Q: A lysine follows a proline at the start of one of this target's helices, and the antibody Fv closes around it. The target is a helix-hairpin-helix domain-containing protein from Deinococcus.

Target sequence: MPGRTMTRPGMPMMKLAVNIAPETQIAAVPGVGPKLAAAVVHARPFRNSADLIRRVKGIGPKNYVKLGLDRVFTS

Starting Fv: VH: QVQLVQSGAEVKKPGASVKVSCKASGYISTSAFFHWVRQAPGQRLEWMGWILLSLGITRYSQKFQDRVTITRDTSTTTAYMELSSLRSEDTAVYYCALQPYDESGKSNFIWGQGTMVTVSS VL: DIVMTQSPDSLAVSLGERATINCKSSQSLLDSDDGNNYLAWYQQKPGQPPNLLIYWASNRESGVPDRFSGSGSGTDFTLTISSLQAEDVAVYYCHQDKSDYDTFGGGTKVEIK

A model of the two together, with the target as the first chain:
């Protein structure tokens, strides 16, 4: 089940290269925040989205899609 | 308008397998989950599992995880559910349901018509 | 798994009277990050797939009559039909969408008394 159903207010869709983007840019993604951004940075580099979902605590398949990370994060 | 069309009714013997398909017409995004939910006659809805269309990641109900396999074909926007080692208690209507996400984060199930699977000796 | 317990299993209500259905989850359905309860209510009539009535515990789906309302937060949720109509005879299910593993309540059959 998706853990969230609305998390994307106010921010234009932007692409972030998840393996190199600054932690502050990752934290600025609506719904991500500083704790999840730190977890992302700690776990990189990622081979692909499935690898990210598997290895980042707090990101699972449902909130990955709900937060729009499939459209924001690039490798 | 998105519509889900499932494959037709099946009659199976105990011990066999069944594979039910669910095609989403009019849906072009892969940011969605296909769920499978069954309902034995007169009984409650039972969630079986889902597959994330874009990545193929699955989750299965603990009850079914040893016998169910959910797959998908992104090029045709189709999901499949295969249930093995069938028993008479597996007689049920099997629904697929598509759970897309819109920009507001709302994620409603869009249900297929259901596929009756009858398991009898 | 999050266990969803509905009560009652069935209820009979006179036309025009209030029907109240309860759903209790074994774990909180409230997401502290977005403030939403990941609880939905479905109506199912014989021979049909379920239809969504309420999402996020209290939001009425488009086209659903005003007599349907949802309330509650955390682990305790209620579906209310303020003035039961003949077409409301159905089985009602709560559904949690909080965890990776969805679960449904056992259903509540609503009949005309």
């Amino acid at each position: 089940m998706p853990g969230r159903t609305m998390t994307r207010p106010g921010m234009p869709m932007m692409k972030l290269a998840v393996n190199i983007a600054p932690e502050t840019q990752i934290a600025a993604v609506p719904g991500v925040g500083p704790k999840l951004a730190a977890a992302v940075v700690h776990a990189r580099p990622f081979r692909n989205s499935a690898d990210l979902i598997r290895r980042v605590k707090g990101i699972g398949p449902k909130n990955y899609v709900k937060l729009g990370l499939d459209r924001v994060f690039t490798s | 308008q998105v519509q889900l069309v499932q494959s037709g009714a099946e009659v199976k013997k105990p011990g066999a397998s069944v594979k039910v398909s669910c095609k989403a017409s009019g849906y072009i995004s892969t940011s969605a989950f296909f769920h499978w939910v069954r309902q034995a006659p007169g009984q409650r809805l039972e969630w079986m599992g889902w597959i994330l269309l874009s990545l193929g990641i699955t989750r299965y109900s603990q009850k079914f995880q040893d016998r169910v396999t959910i797959t998908r074909d992104t090029s045709t926007t189709t999901a499949y559910m295969e249930l093995s080692s069938l028993r008479s208690e597996d007689t049920a209507v099997y629904y697929c349901a598509l759970q897309p996400y819109d920009e507001s984060g709302k994620s409603n199930f869009i249900w297929g018509q259901g596929t009756m699977v009858t398991v009898s000796s | 798994d999050i266990v969803m317990t509905q009560s009652p299993d069935s209820l009979a209500v006179s036309l025009g009277e209030r029907a109240t259905i309860n759903c209790k989850s074994s774990q909180s359905l409230l997401d502290s990050d977005d403030g939403n309860n990941y609880l939905a209510w479905y109506q199912q009539k014989p021979g049909q797939p379920p239809n969504l009535l309420i999402y996020w515990a209290s939001n009425r789906e488009s086209g659903v009559p005003d007599r349907f309302s949802g309330s509650g937060s955390g682990t305790d949720f209620t579906l209310t039909i303020s003035s039961l109509q003949a077409e409301d005879v159905a089985v009602y299910y709560c559904h949690q969408d909080k965890s990776d593993y969805d679960t449904f309540g056992g259903g509540t059959k609503v009949e005309i008394k």

How does the interface look at the outset?

A: That lysine is the target's Lys62, numbering each chain sequentially. VH covers the target's Pro61, Lys62 and Val65 with hydrophobic side chains, while VL aspartates pair with Lys62 and Lys66. Every structure and binding outcome here comes from computation, not measurement.

Q: The first round changes VL aspartate 31 to asparagine, in CDR-L1. What happens?

A: Predicted affinity is about the same. The salt bridge to the target's Lys66 goes, and as the pose shifts, so does that of VL Asp34. A new backbone hydrogen bond from VL Asp97 to Lys66 may compensate. The parent, meaning the best design so far, stays.

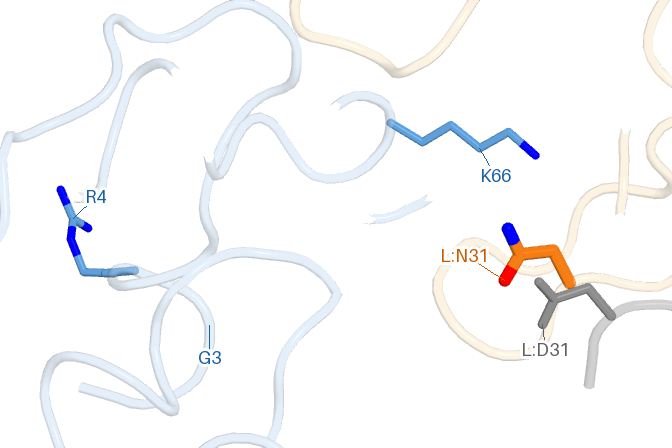
VL aspartate 31 to asparagine near target Lys66, with the old side chain gray, the new one orange and target residues blue. These views use one predicted model apiece and draw its polar contacts as dashes; a bond that most other predictions lack is treated as absent in the text.

Q: What about VH arginine 59 to methionine with VL aspartate 100 to tyrosine?

A: Predicted binding is weaker. In the parent, VH Arg59 rests against the target's Pro61, and VL Asp100 grazes Pro61 and Lys62. The variant cannot be placed reliably, and neither edit can be singled out.

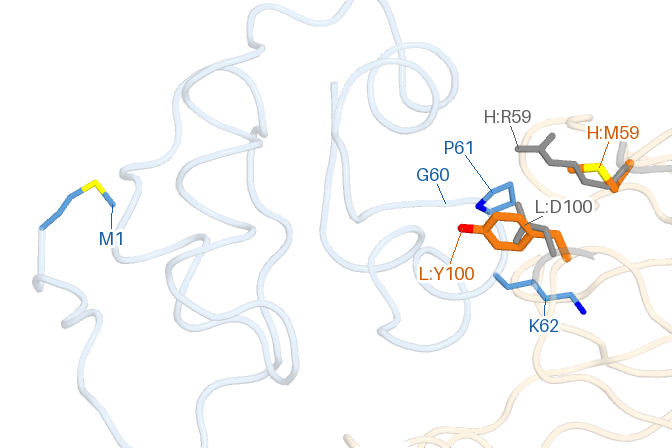
VH arginine 59 to methionine and VL aspartate 100 to tyrosine, with target Pro61 and Lys62.

Q: And VH isoleucine 57 to valine, plus VL lysine 98 to phenylalanine?

A: This pair is predicted to destabilize the complex. VH Ile57 lies against the target's Ile53 and Pro61, while VL Lys98 has no lasting contact. Valine might fill that hydrophobic patch less well, but the variant's pose is uncertain and either edit could be responsible.

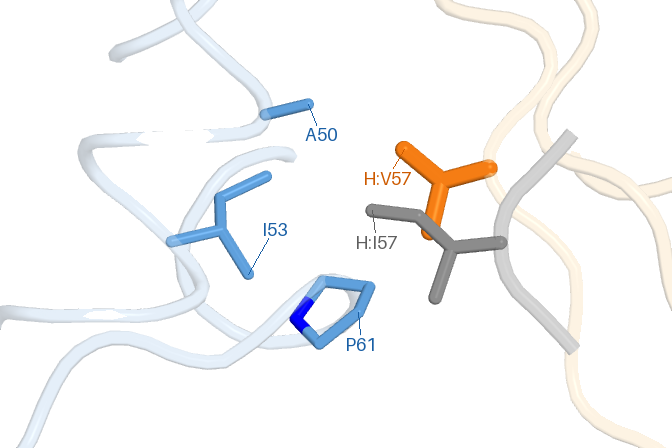
VH isoleucine 57 to valine, with target Ala50, Ile53 and Pro61.

Q: Suppose VH tyrosine 101 goes to phenylalanine and VL tyrosine 101 to isoleucine?

A: Predicted binding hardly changes, so the parent stays. Although the pose shifts, VH Phe101 keeps the contacts with the target's Val65 and Lys66, suggesting the hydroxyl is dispensable. Neither residue at VL 101 steadily touches the target.

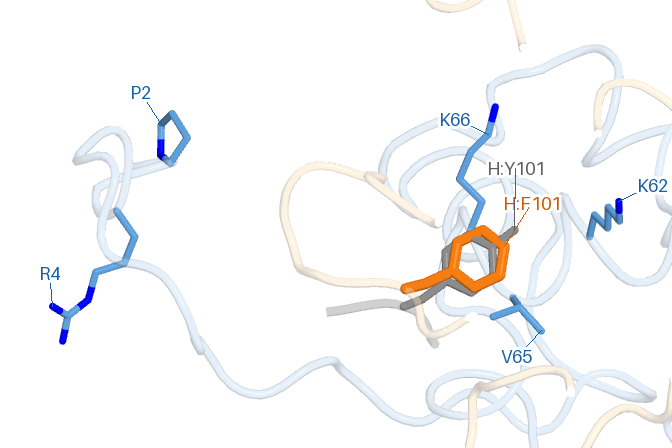
VH tyrosine 101 to phenylalanine, with target Lys62, Val65 and Lys66.

Q: How do VH phenylalanine 33 to isoleucine and VH leucine 55 to lysine fare?

A: Predicted affinity falls sharply. VH Phe33 spans the target's Pro61, Lys62 and Val65, and VH Leu55 meets Ser49. Losing the ring or adding positive charge near a basic surface could each hurt, but no dependable pose emerges to explain the loss.

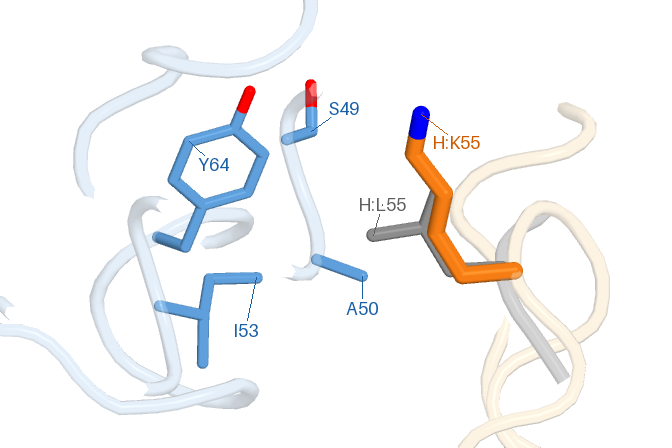
VH leucine 55 to lysine, laid onto the parent's pose, near target Ser49 and Tyr64.

Q: In CDR-L3, what of VL aspartate 100 to phenylalanine with VL aspartate 102 to serine?

A: The variant is expected to be a much weaker binder, and its placement is unclear. Both acids beside the target's Lys62 are gone, including the one that forms a salt bridge, VL Asp102. Lost charge pairing is a plausible cause.

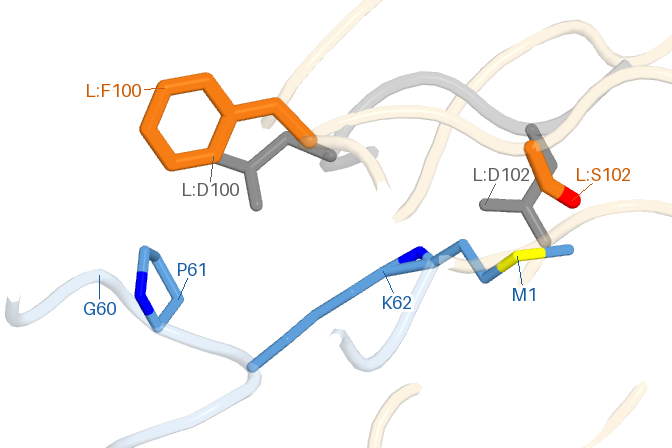
VL aspartate 100 to phenylalanine and aspartate 102 to serine, laid onto the parent's pose, with target Pro61 and Lys62.

Q: What does VH tryptophan 50 to phenylalanine do, in CDR-H2?

A: It is predicted to strengthen binding, and the variant becomes the parent. The smaller ring still covers the target's Pro61 and Lys62. The pose shifts, with VL Asp100 settling against Pro61 and hydrogen bonding to the Lys62 backbone, while VH Glu103 reaches the target's Pro9. Less bulk may let CDR-L3 sit closer.

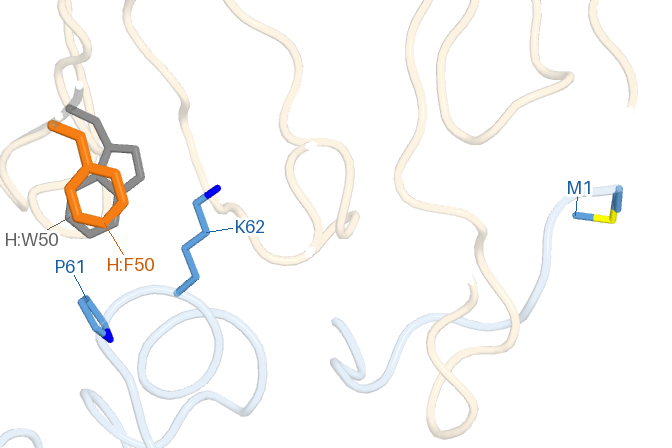
VH tryptophan 50 to phenylalanine, with target Pro61 and Lys62.

Q: And VL tyrosine 38 to glutamate?

A: Predicted affinity holds level. A hydrogen bond to the target's Lys66 becomes a salt bridge, while VL Asp100 loses its side-by-side contact with Lys62. With aspartates already near Lys66, another acid may add little. The edit is not kept.

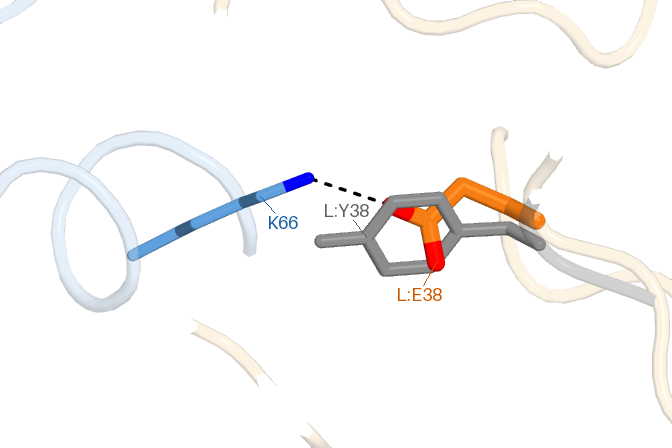
VL tyrosine 38 to glutamate, with target Lys66.

Q: What follows from VH tyrosine 101 to isoleucine, in CDR-H3?

A: Binding is predicted to weaken. Isoleucine still touches the target's Val65 but misses Lys66, and VH Glu103 leaves Pro9. Since phenylalanine was tolerated, an aromatic ring's reach seems useful here.

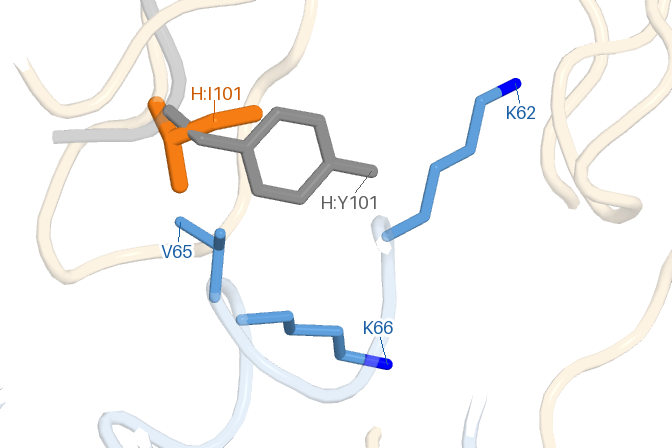
VH tyrosine 101 to isoleucine, with target Val65 and Lys66.

Q: Does VL aspartate 97 to glutamate matter?

A: Predicted binding is essentially unchanged, and the parent stays. This residue hydrogen bonds to the target's Lys62 through its own backbone, which glutamate does equally well. VH Glu103 again loses Pro9, so that contact seems minor.

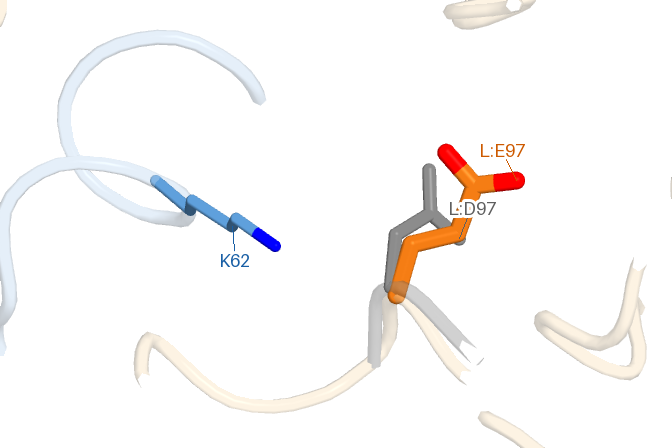
VL aspartate 97 to glutamate, with target Lys62.

Q: What about VL aspartate 102 to tyrosine?

A: It is predicted to destabilize the complex severely, leaving no trustworthy pose. Tyrosine cannot replace the salt bridge to the target's Lys62 and may crowd the site. This lone edit isolates the position, and the earlier loss involving serine fits a need for the acid.

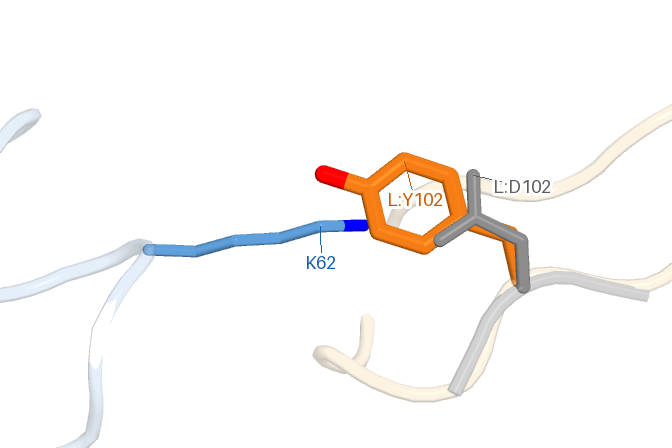
VL aspartate 102 to tyrosine, laid onto the parent's pose, with target Lys62.

Q: How does VH serine 31 to arginine fare, in CDR-H1?

A: Predicted affinity rises, making this the new parent. Serine touches the target's Val65 and hydrogen bonds to Asp70. Arginine forms a salt bridge with Asp70, hydrogen bonds to the Val65 backbone and lies along the target's Arg71. Those gains apparently outweigh the nearby like charge.

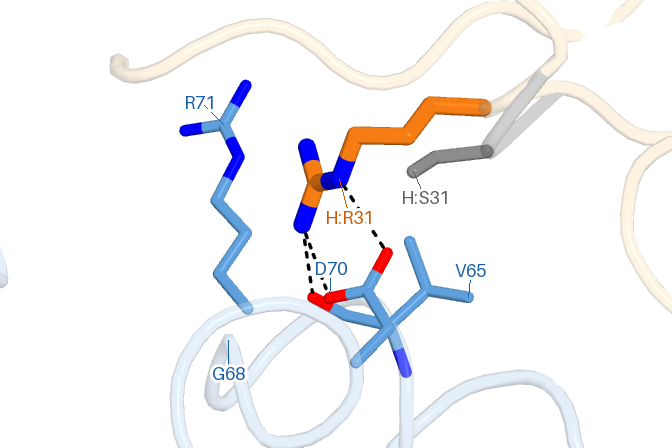
VH serine 31 to arginine, with target Val65, Asp70 and Arg71.

Q: And VH phenylalanine 50 to tryptophan, together with VL aspartate 97 to leucine?

A: Predicted binding is far weaker. Both positions keep their contacts, but VL Asp100 loses its hold on the target's Pro61 and Lys62. That mirrors the earlier round at VH 50 and suggests tryptophan's bulk contributes, though removing an acid near Lys62 may also cost something.

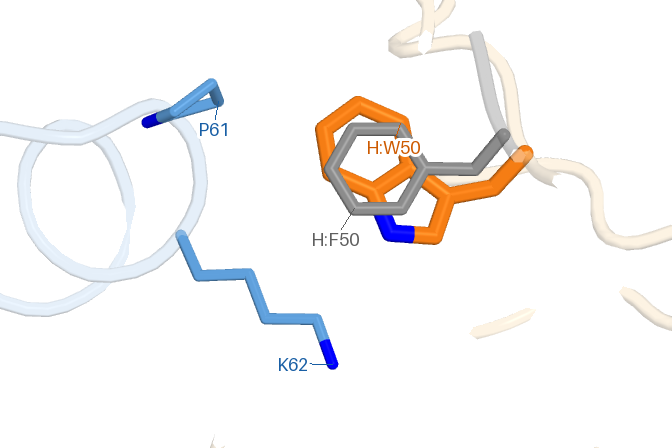
VH phenylalanine 50 to tryptophan, with target Pro61 and Lys62.

Q: What about VL tyrosine 38 to glutamine?

A: It is expected to bind about as well as the parent, which stays. Glutamine only brushes the target's Lys66, giving up the hydrogen bond. VL Asp33 gains contact with the target's Leu67, while VL Asp100 lies less closely against Lys62.

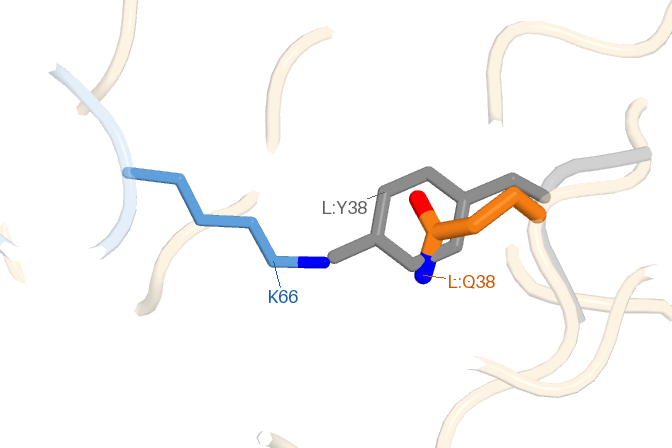
VL tyrosine 38 to glutamine, with target Lys66.

Q: What comes of VH leucine 52 to phenylalanine?

A: Predicted affinity stays much the same, so the edit is dropped. The ring extends leucine's contact with the target's Val65 to Pro61 and Tyr64. However, VH Ile57 loses Pro61 and VL Tyr38 loses its hydrogen bond to Lys66, perhaps cancelling the gain.

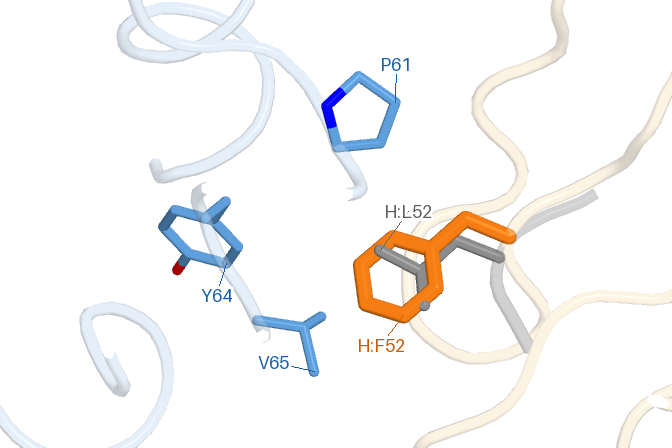
VH leucine 52 to phenylalanine, with target Pro61, Tyr64 and Val65.

Q: And VH leucine 52 to threonine?

A: This is expected to be a weaker binder. Threonine leaves the target's Val65 and scarcely reaches Pro61, while VL Asp34 and Tyr38 lose their polar bonds to Lys66. The position seems to need a sizeable hydrophobic side chain.

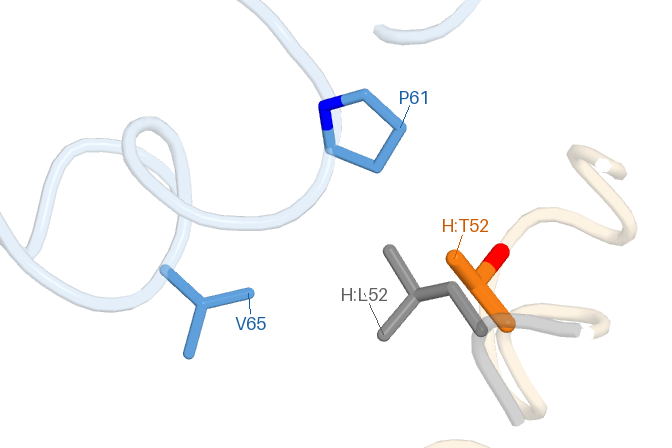
VH leucine 52 to threonine, with target Pro61 and Val65.

Q: What happens with VH glutamine 99 to arginine and VL tyrosine 38 to glutamine?

A: The pair is predicted to stabilize the complex, and both edits are kept. VH Gln99 skims the target's Lys62, whereas arginine has no persistent target contact. VL Gln38 again only brushes Lys66, while VL Asp33 meets Leu67 and VL Asp34 lies against Lys66. Since the VL edit alone was neutral, the arginine seems to matter, by itself or in combination, but its contacts do not explain why.

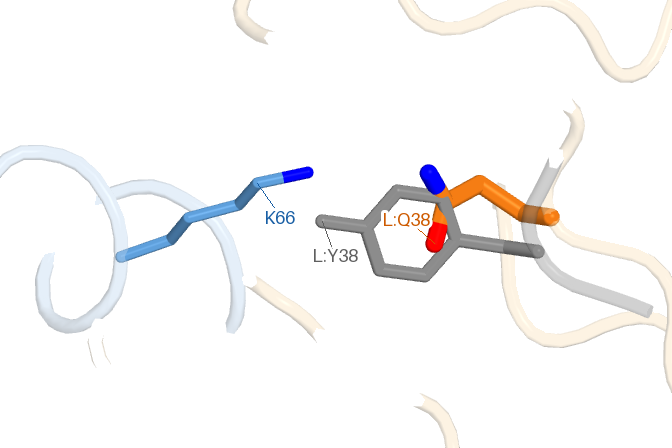
VL tyrosine 38 to glutamine, with target Lys66.

Q: Which design comes out best?

A: That last variant, whose predicted binding is far stronger than the start's, with a confidently modelled interface. It carries VH serine 31 to arginine, tryptophan 50 to phenylalanine and glutamine 99 to arginine, plus VL tyrosine 38 to glutamine.

Final Fv: VH: QVQLVQSGAEVKKPGASVKVSCKASGYISTRAFFHWVRQAPGQRLEWMGFILLSLGITRYSQKFQDRVTITRDTSTTTAYMELSSLRSEDTAVYYCALRPYDESGKSNFIWGQGTMVTVSS VL: DIVMTQSPDSLAVSLGERATINCKSSQSLLDSDDGNNQLAWYQQKPGQPPNLLIYWASNRESGVPDRFSGSGSGTDFTLTISSLQAEDVAVYYCHQDKSDYDTFGGGTKVEIK

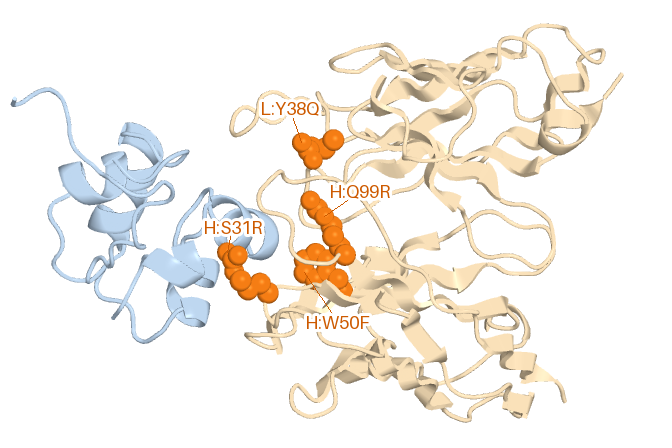
The final complex, with the target pale blue, the binder pale orange and side chains that differ from the start as orange spheres.

Q: So what does this target want from a binder?

A: The predictions favor acids around its lysines, above all VL Asp102 against Lys62, supported by VL Asp100. Lys66 pairs with VL Asp31 and Asp34 but is more forgiving, and VL 38 accepts tyrosine, glutamate or glutamine. The target's Asp70 suits arginine at VH 31, with VH Glu103 pairing with neighboring Arg71.

Over the target's Pro61 and Val65, the predictions favor fitted hydrophobic cover: phenylalanine at VH 50, leucine or phenylalanine at VH 52 and an aromatic ring at VH 101. VH Phe33, Leu55 and Ile57 complete that surface, though they were changed only in paired edits. Avoid losing the acid at VL 102, tryptophan's bulk at VH 50, a small polar residue at VH 52 and isoleucine in place of the ring at VH 101.